# Editing an antibody against a bacterial HTH gntR-type domain-containing protein

The target is a bacterial HTH gntR-type domain-containing protein, possibly just one domain of it.

Target sequence: MIQIEHNSPVPIYEQLILEIERMIKSGALKENDSLPSIRQLAAQLDVAINTVARAYQELERRGVIISNGRKGTFVKHTRTTESNMRDFKEMIIELIKQGLDKKEIEQTFNNSINQIFN

Starting antibody Fv, numbered sequentially along each chain: VH: EVQLQQSGPGLVKPSQTLSLTCAISGDSISKSYYIWNWIRQSPSRGLEWLGRTSVGVFGVNDYAVSVKSRITINPDTSKNQFSLQLNSVTPEDTAVYYCARLNMGDGGPDSIFAIDVWGQGTMVTVSS VL: QAVVTQPASVSGSPGQSITISCTGTSSDVSRMDYVSWYQQHPGKAPKLIIYEVSKRPSGISYRFSGSKSGNTASLTISGLQAEDEANYYCSSGISGKSFGGGTKVTVL

Here is the predicted structure of the unmutated complex.
Amino acid sequence: MIQIEHNSPVPIYEQLILEIERMIKSGALKENDSLPSIRQLAAQLDVAINTVARAYQELERRGVIISNGRKGTFVKHTRTTESNMRDFKEMIIELIKQGLDKKEIEQTFNNSINQIFN
Amino acid sequence: EVQLQQSGPGLVKPSQTLSLTCAISGDSISKSYYIWNWIRQSPSRGLEWLGRTSVGVFGVNDYAVSVKSRITINPDTSKNQFSLQLNSVTPEDTAVYYCARLNMGDGGPDSIFAIDVWGQGTMVTVSS
Amino acid sequence: QAVVTQPASVSGSPGQSITISCTGTSSDVSRMDYVSWYQQHPGKAPKLIIYEVSKRPSGISYRFSGSKSGNTASLTISGLQAEDEANYYCSSGISGKSFGGGTKVTVL
Repeated sequence: MIQIEHNSPVPIYEQLILEIERMIKSGALKENDSLPSIRQLAAQLDVAINTVARAYQELERRGVIISNGRKGTFVKHTRTTESNMRDFKEMIIELIKQGLDKKEIEQTFNNSINQIFN
Repeated sequence: EVQLQQSGPGLVKPSQTLSLTCAISGDSISKSYYIWNWIRQSPSRGLEWLGRTSVGVFGVNDYAVSVKSRITINPDTSKNQFSLQLNSVTPEDTAVYYCARLNMGDGGPDSIFAIDVWGQGTMVTVSS
Repeated sequence: QAVVTQPASVSGSPGQSITISCTGTSSDVSRMDYVSWYQQHPGKAPKLIIYEVSKRPSGISYRFSGSKSGNTASLTISGLQAEDEANYYCSSGISGKSFGGGTKVTVL
């Protein structure tokens, strides 16, 4: 059962993200399982609609869930090349905002990759 | 047609436990878009939400702060019913008790998000 | 926890229109996008007559209409009839946990 602490210093939308990710890792939510609509979950947890909407937007951005419009929202099947590319682009944009140029970003990724693979 | 049929005693002595049951006919307690509530009504307080339960992976069970130390609501999916237990009652718990269904809109042309079915009500008097 | 407030009573003559207000607290205006109204005759359970501000369940007369402006929702009963004499409760938000104090409608 999902739990939200209204008195926590962690914002509720972050708690939702963490709880849904935990449920997926534990197997309580499986690939292609249906999630409640935004309004349904807001009613079930007694939280603002926009709070759930923000959590679902972030989970979709991370490639954890997928919205199929009227068909609903689902736990995303296996990460795709498309999803991975989007995540890489967002990371690169954040580094550009920090002031890194193309060469600096390339070197950072190369160094990180070399450390991970050995 | 969906009906909520309440049962339980109408007279309870102070310090005892009030126990009520709500039987559901014409629909299933287990549907994910329903939340099952207990609500009471007295002349002095009007309609007062007491607590709710829902079944499923995203199910909830929560209680009003005013009663949460004394209240338990349990679903029974095998009997298609849910119960209320309120411990240590006082005359202030005298009220008409209703079970009620919150419908989150999956069965109609638009969203509902309102209580669309009420039980018949059970007058409970707490008296010595 | 009273999240919404209602007048204690409203009266009208047969055939007139009356309006009952339901005013939310200022802390969450979006709750007023999901207002429901319940009619209750003496000795009976409440009955849903309006949901999502202005929508009527099947079987509810179109003499009952709902609206909102800002943080105040309104129930209007047009063509007032004797059987409209009852208590009326509003509820705000999508969780179904909050009720106003009720308004007694008297038909003169």

All structures and binding changes here are computed predictions, and none has been checked by experiment.

## Step 1: heavy-chain I35F

Heavy-chain Ile35, in CDR-H1, rests against Gln44 on a target helix. What happens when phenylalanine takes its place?

Prediction: The edit scores far below the starting design, which remains the current lead. No reliable binding pose emerges, so there are no contacts to inspect. A rigid ring may be too bulky here.

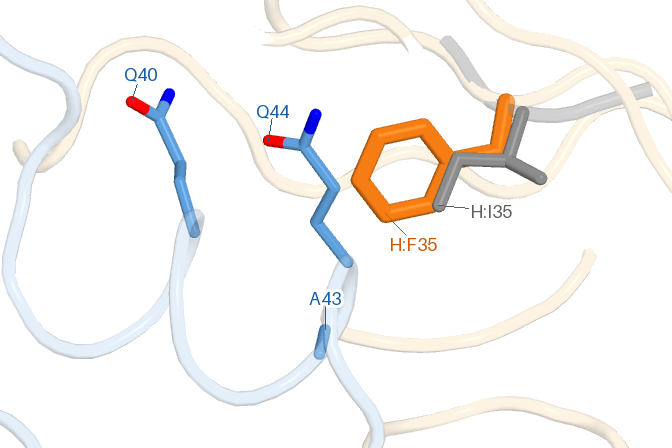
Heavy-chain I35F near target Gln40, Ala43 and Gln44, with the old side chain gray, the new one orange and target residues blue. In every panel, a dashed line is a polar contact in that particular model; the text counts only contacts that most of the models share.

## Step 2: heavy-chain I35Y

Tyrosine offers a ring with a hydroxyl that can form hydrogen bonds. How does it compare with heavy-chain Ile35 against target Gln44?

Prediction: The modelled interaction gets much weaker, and the edit is dropped. Again the antibody cannot be placed with confidence. Both aromatic results suggest that this site needs a more compact side chain.

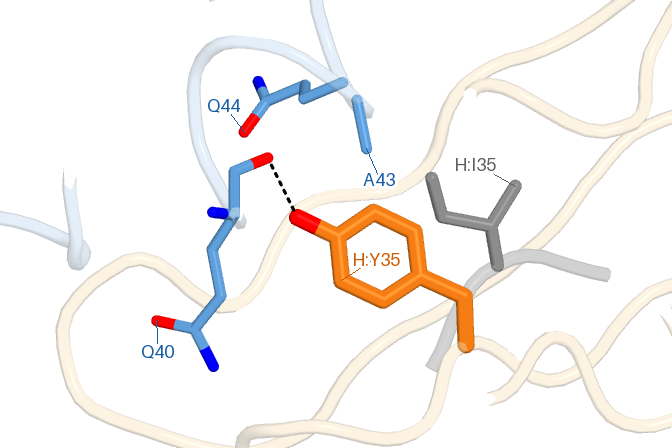
Heavy-chain I35Y with target Gln40, Ala43 and Gln44.

## Step 3: heavy-chain F58L

Heavy-chain Phe58, in CDR-H2, lies against a hydrophobic patch formed by target Ile2, Met23, Leu29, Leu35 and Pro36. What does leucine do there?

Prediction: It scores far below the current lead, so Phe58 stays. The model finds no dependable pose. Leucine is also hydrophobic, but probably covers this broad patch less well than a flat ring.

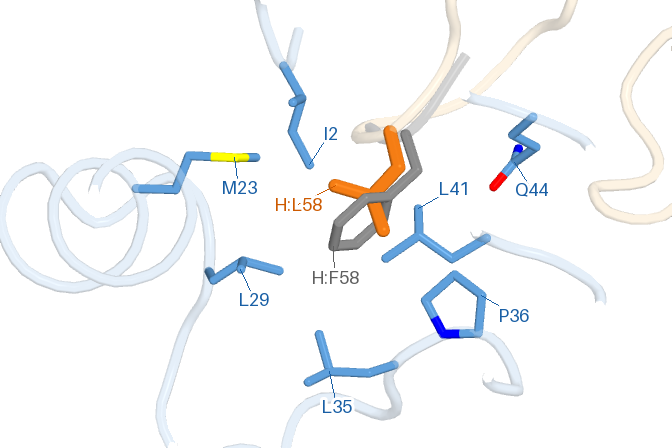
Heavy-chain F58L with target Ile2, Met23, Leu29, Leu35, Pro36, Leu41 and Gln44.

## Step 4: heavy-chain G105S

Heavy-chain Gly105, in CDR-H3, has no consistent contact with the target. What is the effect of serine?

Prediction: The modelled interaction gets stronger, and this design becomes the current lead. Ser105 only grazes target Gln40, but its heavy-chain neighbours gain contacts. Met104 forms a backbone hydrogen bond to Gln40, while Asp106 packs against and hydrogen-bonds to target Ser37. Replacing flexible glycine may steady the loop in a useful shape.

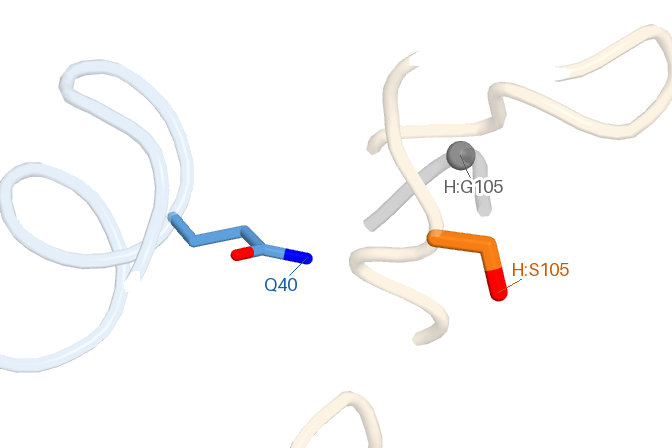
Heavy-chain G105S beside target Gln40.

## Step 5: heavy-chain M104L

Besides its backbone hydrogen bond, heavy-chain Met104 packs against target Gln40, Ala43 and Gln44. How does branched leucine compare?

Prediction: It scores level with the current lead and is not kept. Leu104 still meets Gln40 and Ala43 but loses Gln44 and the hydrogen bond. Heavy-chain Asp106, heavy-chain Phe113 and light-chain Ile94 each lose a packing contact. Heavy-chain Ser32 gains backbone hydrogen bonds to both glutamines, which may offset the losses.

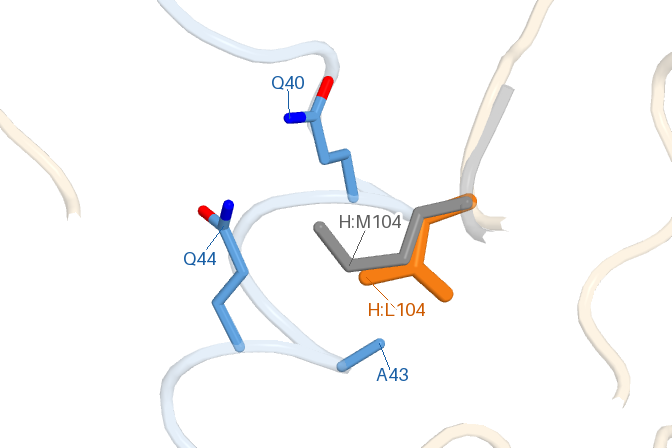
Heavy-chain M104L with target Gln40, Ala43 and Gln44.

## Step 6: heavy-chain G59Y

Heavy-chain Gly59, in CDR-H2, only brushes Met1 and Ile2 at the target's N-terminus. What follows from placing tyrosine here?

Prediction: The design scores above the current lead and replaces it. Tyr59 packs against Met1, and neighbouring heavy-chain Phe58 picks up contact with target Leu35. The ring probably extends the hydrophobic interface by giving the methionine a surface that glycine cannot supply.

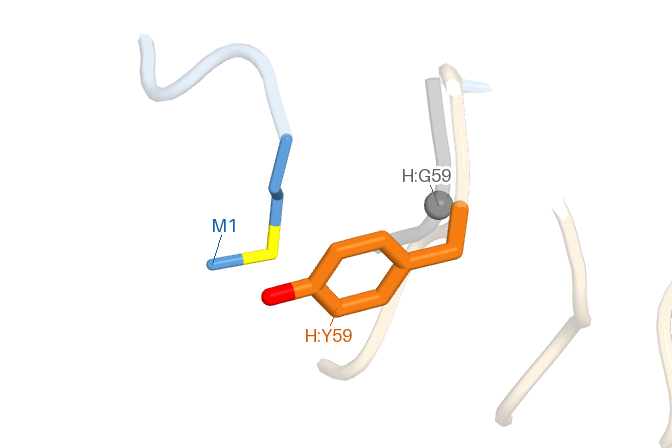
Heavy-chain G59Y beside target Met1.

## Step 7: heavy-chain L102R

Heavy-chain Leu102, in CDR-H3, makes marginal contact with Ala43 on the target helix. How does long, positively charged arginine fare?

Prediction: The modelled interaction weakens, and the edit is discarded. Arg102 makes no lasting target contact. Light-chain Ser95 loses its packing on Ala43, although heavy-chain Ser32 gains a backbone hydrogen bond to target Gln44. Alanine's methyl group offers a charge no partner, which may explain the decline.

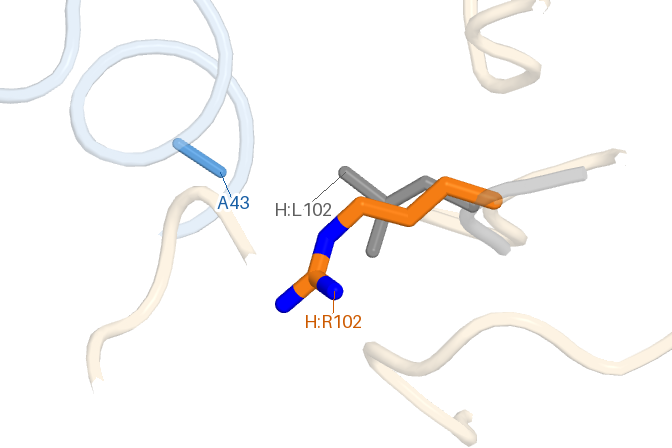
Heavy-chain L102R beside target Ala43.

## Step 8: heavy-chain L102F

Phenylalanine is nonpolar like heavy-chain Leu102, but larger and flatter. What does it make of the same glancing contact with target Ala43?

Prediction: The modelled interaction strengthens, and Phe102 joins Tyr59 and Ser105 in the current lead. The ring packs against Ala43, and heavy-chain Phe58 gains a backbone hydrogen bond to target Gln44. Taken with the arginine result, this suggests a gap best filled by nonpolar bulk.

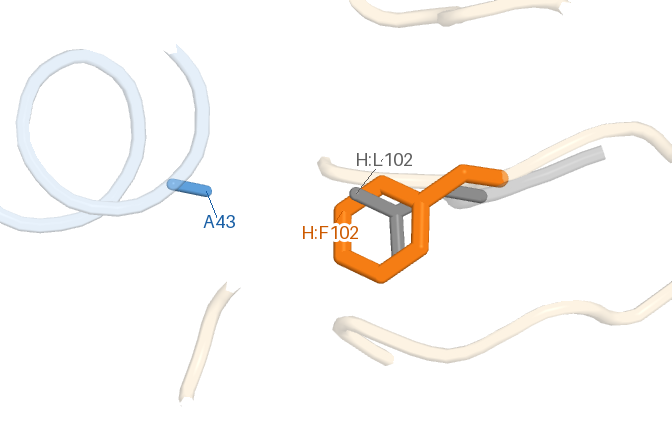
Heavy-chain L102F beside target Ala43.

## Step 9: heavy-chain V57I

Heavy-chain Val57, in CDR-H2, sits against Leu29 in a target loop. Does isoleucine's extra carbon matter?

Prediction: The modelled interaction is essentially unchanged, and Val57 is retained. Ile57 meets the same leucine and gains no other partner, so the two branched side chains appear to do the same job.

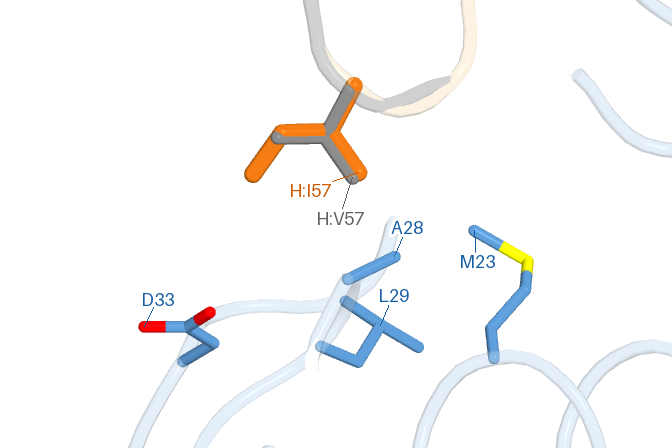
Heavy-chain V57I with target Met23, Ala28, Leu29 and Asp33.

## Step 10: heavy-chain D106N

Heavy-chain Asp106 hydrogen-bonds to target Ser37, forms a salt bridge with Arg39, and packs against both and Gln40. What happens with neutral asparagine?

Prediction: It scores about the same, and the current lead stands. Asn106 only skims Ser37 and Gln40, and heavy-chain Arg52 loses its packing on target Gln44. These losses do not explain the even result. Possibly the aspartate's bonds do little more than repay the cost of shedding water.

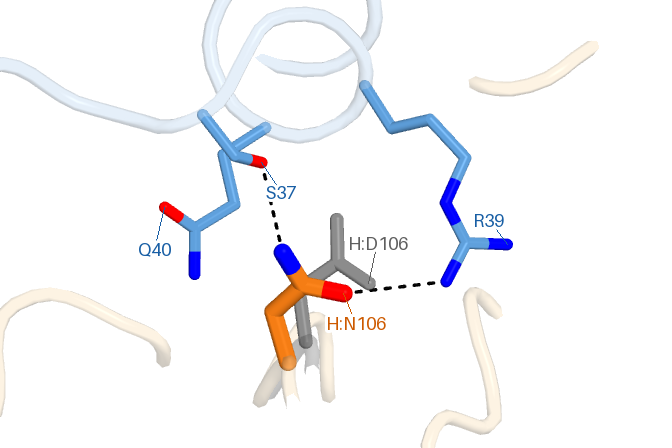
Heavy-chain D106N with target Ser37, Arg39 and Gln40.

## Step 11: heavy-chain F58L

In the current lead, heavy-chain Phe58 covers target Ile2, Met23, Leu29, Leu35 and Pro36 and makes a backbone hydrogen bond to Gln44. How does leucine fare in this changed setting?

Prediction: It scores below the current lead, though by less than in step 3, and is set aside. Leu58 reaches most of the patch but loses Leu35 and the hydrogen bond, while heavy-chain Val60 comes off Gln44. The accumulated edits may help preserve the pose, but leucine still seems too small.

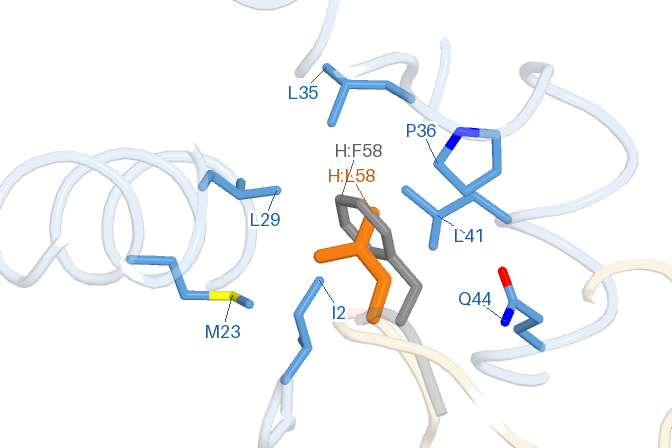
Heavy-chain F58L with target Ile2, Met23, Leu29, Leu35, Pro36, Leu41 and Gln44.

## Step 12: light-chain I94F

Light-chain Ile94, in CDR-L3, nestles against target Arg39, Ala42, Ala43 and Ile49. What changes with an aromatic ring?

Prediction: The modelled interaction gets weaker, so Ile94 stays. Phe94 keeps the other partners but loses Ala42. Heavy-chain Val57 also loses its packing on target Leu29, as does heavy-chain Asp106 on Arg39. The ring may fit this helical surface poorly and nudge the whole antibody.

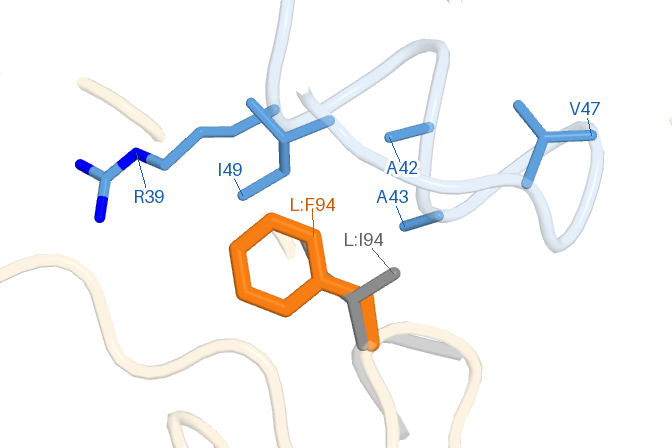
Light-chain I94F with target Arg39, Ala42, Ala43, Val47 and Ile49.

## Step 13: heavy-chain S32T

Heavy-chain Ser32, in CDR-H1, makes only faint contact with target Gln44 in the current lead. What does threonine's added methyl group do?

Prediction: The two designs score about equally, and the edit is not carried forward. Thr32 is just as peripheral, and heavy-chain Asp106 loses its packing on target Arg39. The methyl probably lies too far out to contribute.

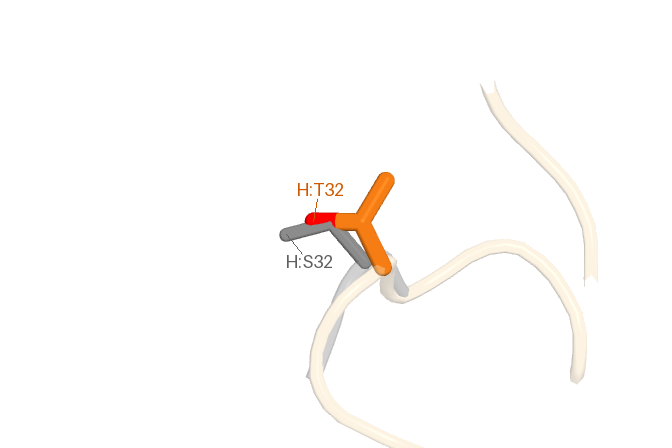
Heavy-chain S32T, with no target residue close enough to be drawn.

## Step 14: heavy-chain R52Q

Heavy-chain Arg52, in CDR-H2, hydrogen-bonds to the backbone of target Ala43 and Gln44 and packs against Gln44. How does shorter, neutral glutamine compare?

Prediction: Glutamine scores below the current lead and is not adopted. Gln52 keeps only the bond to the Gln44 backbone, and light-chain Lys97 loses its salt bridge with target Asp46. Arginine's reach and multiple hydrogen-bond donors probably suit the carbonyls exposed near the end of this helix.

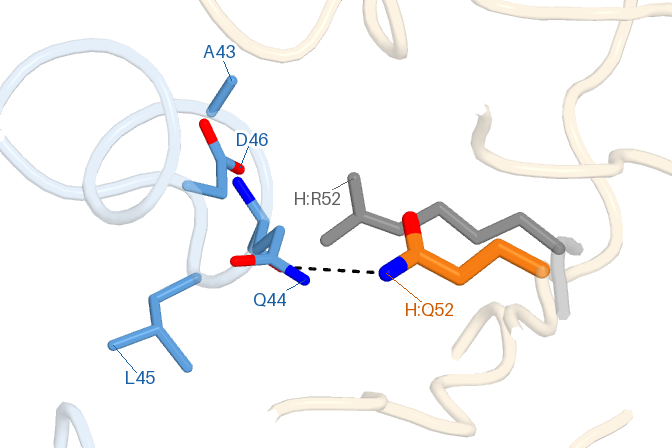
Heavy-chain R52Q with target Ala43, Gln44, Leu45 and Asp46.

## Step 15: heavy-chain S105N

Heavy-chain Ser105 lightly touches target Gln40. What is the effect of asparagine's larger polar group?

Prediction: The modelled interaction holds roughly steady, and Ser105 remains. Asn105 also just grazes Gln40, while heavy-chain Asp106 loses its packing on target Arg39. This fits the idea that the gain in step 4 comes from loop shape more than from a particular side-chain contact.

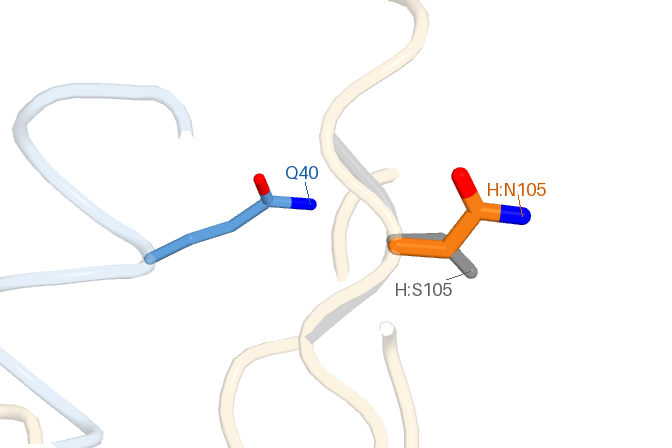
Heavy-chain S105N beside target Gln40.

## Step 16: heavy-chain V57F

Heavy-chain Val57 packs against target Leu29 alone. How does the much larger phenylalanine fare?

Prediction: The design scores below the current lead, and valine is kept. Phe57 reaches target Met23 and Ala28 as well as Leu29. However, heavy-chain Arg52 loses its packing on target Gln44, and light-chain Arg31 loses its salt bridge with target Asp46. The site tolerates isoleucine, but a ring may gain local contact by shifting the rest of the interface.

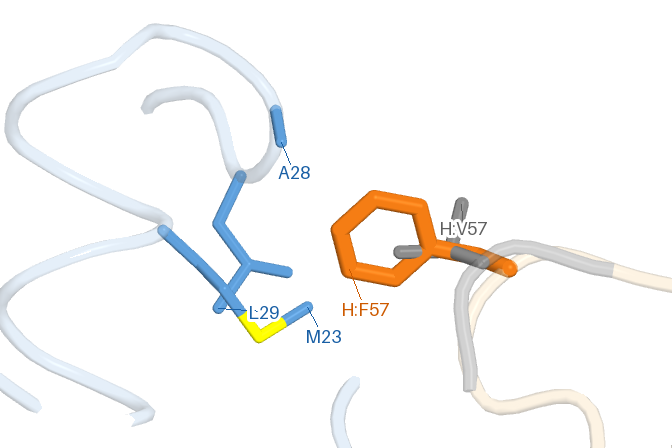
Heavy-chain V57F with target Met23, Ala28 and Leu29.

## The resulting design

The best design carries heavy-chain G59Y/L102F/G105S and an unchanged light chain. It scores far above the starting design, and its interface is predicted with confidence.

Final sequence: VH: EVQLQQSGPGLVKPSQTLSLTCAISGDSISKSYYIWNWIRQSPSRGLEWLGRTSVGVFYVNDYAVSVKSRITINPDTSKNQFSLQLNSVTPEDTAVYYCARFNMSDGGPDSIFAIDVWGQGTMVTVSS VL: QAVVTQPASVSGSPGQSITISCTGTSSDVSRMDYVSWYQQHPGKAPKLIIYEVSKRPSGISYRFSGSKSGNTASLTISGLQAEDEANYYCSSGISGKSFGGGTKVTVL

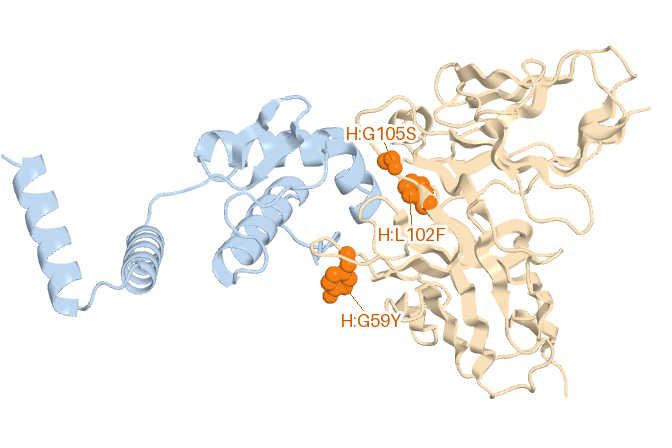
The whole final complex, with the target pale blue, the antibody pale orange and the side chains that differ from the start as orange spheres.

## What this target wants from a binder

At the target's hydrophobic patch of Ile2, Met23, Leu29, Leu35 and Pro36, the predictions favor phenylalanine at heavy-chain 58. Beside it, they favor valine or isoleucine at 57 and tyrosine at 59, reaching target Met1.

Along the target helix from Arg39 to Gln44, they favor nonpolar side chains sized to each site: phenylalanine at heavy-chain 102, and isoleucine at heavy-chain 35 and light-chain 94. Heavy-chain Arg52 is preferred for bonding to the helix backbone, and a small polar residue at heavy-chain 105 is preferred to glycine. Heavy-chain 32, 104 and 106 tolerate the conservative edits tried.

Other modelled contacts are untested by edits. Heavy-chain Val60 and Phe113 pack against the helix. Light-chain Tyr34 and Glu52 engage target Arg39, while light-chain Arg31, Ser95 and Lys97 engage target Asp46.

The predictions disfavor rings at heavy-chain 35 and 57 and light-chain 94, leucine at heavy-chain 58, arginine at heavy-chain 102 and glutamine at heavy-chain 52. They favor added bulk where it fills a gap and leaves the surrounding contacts intact.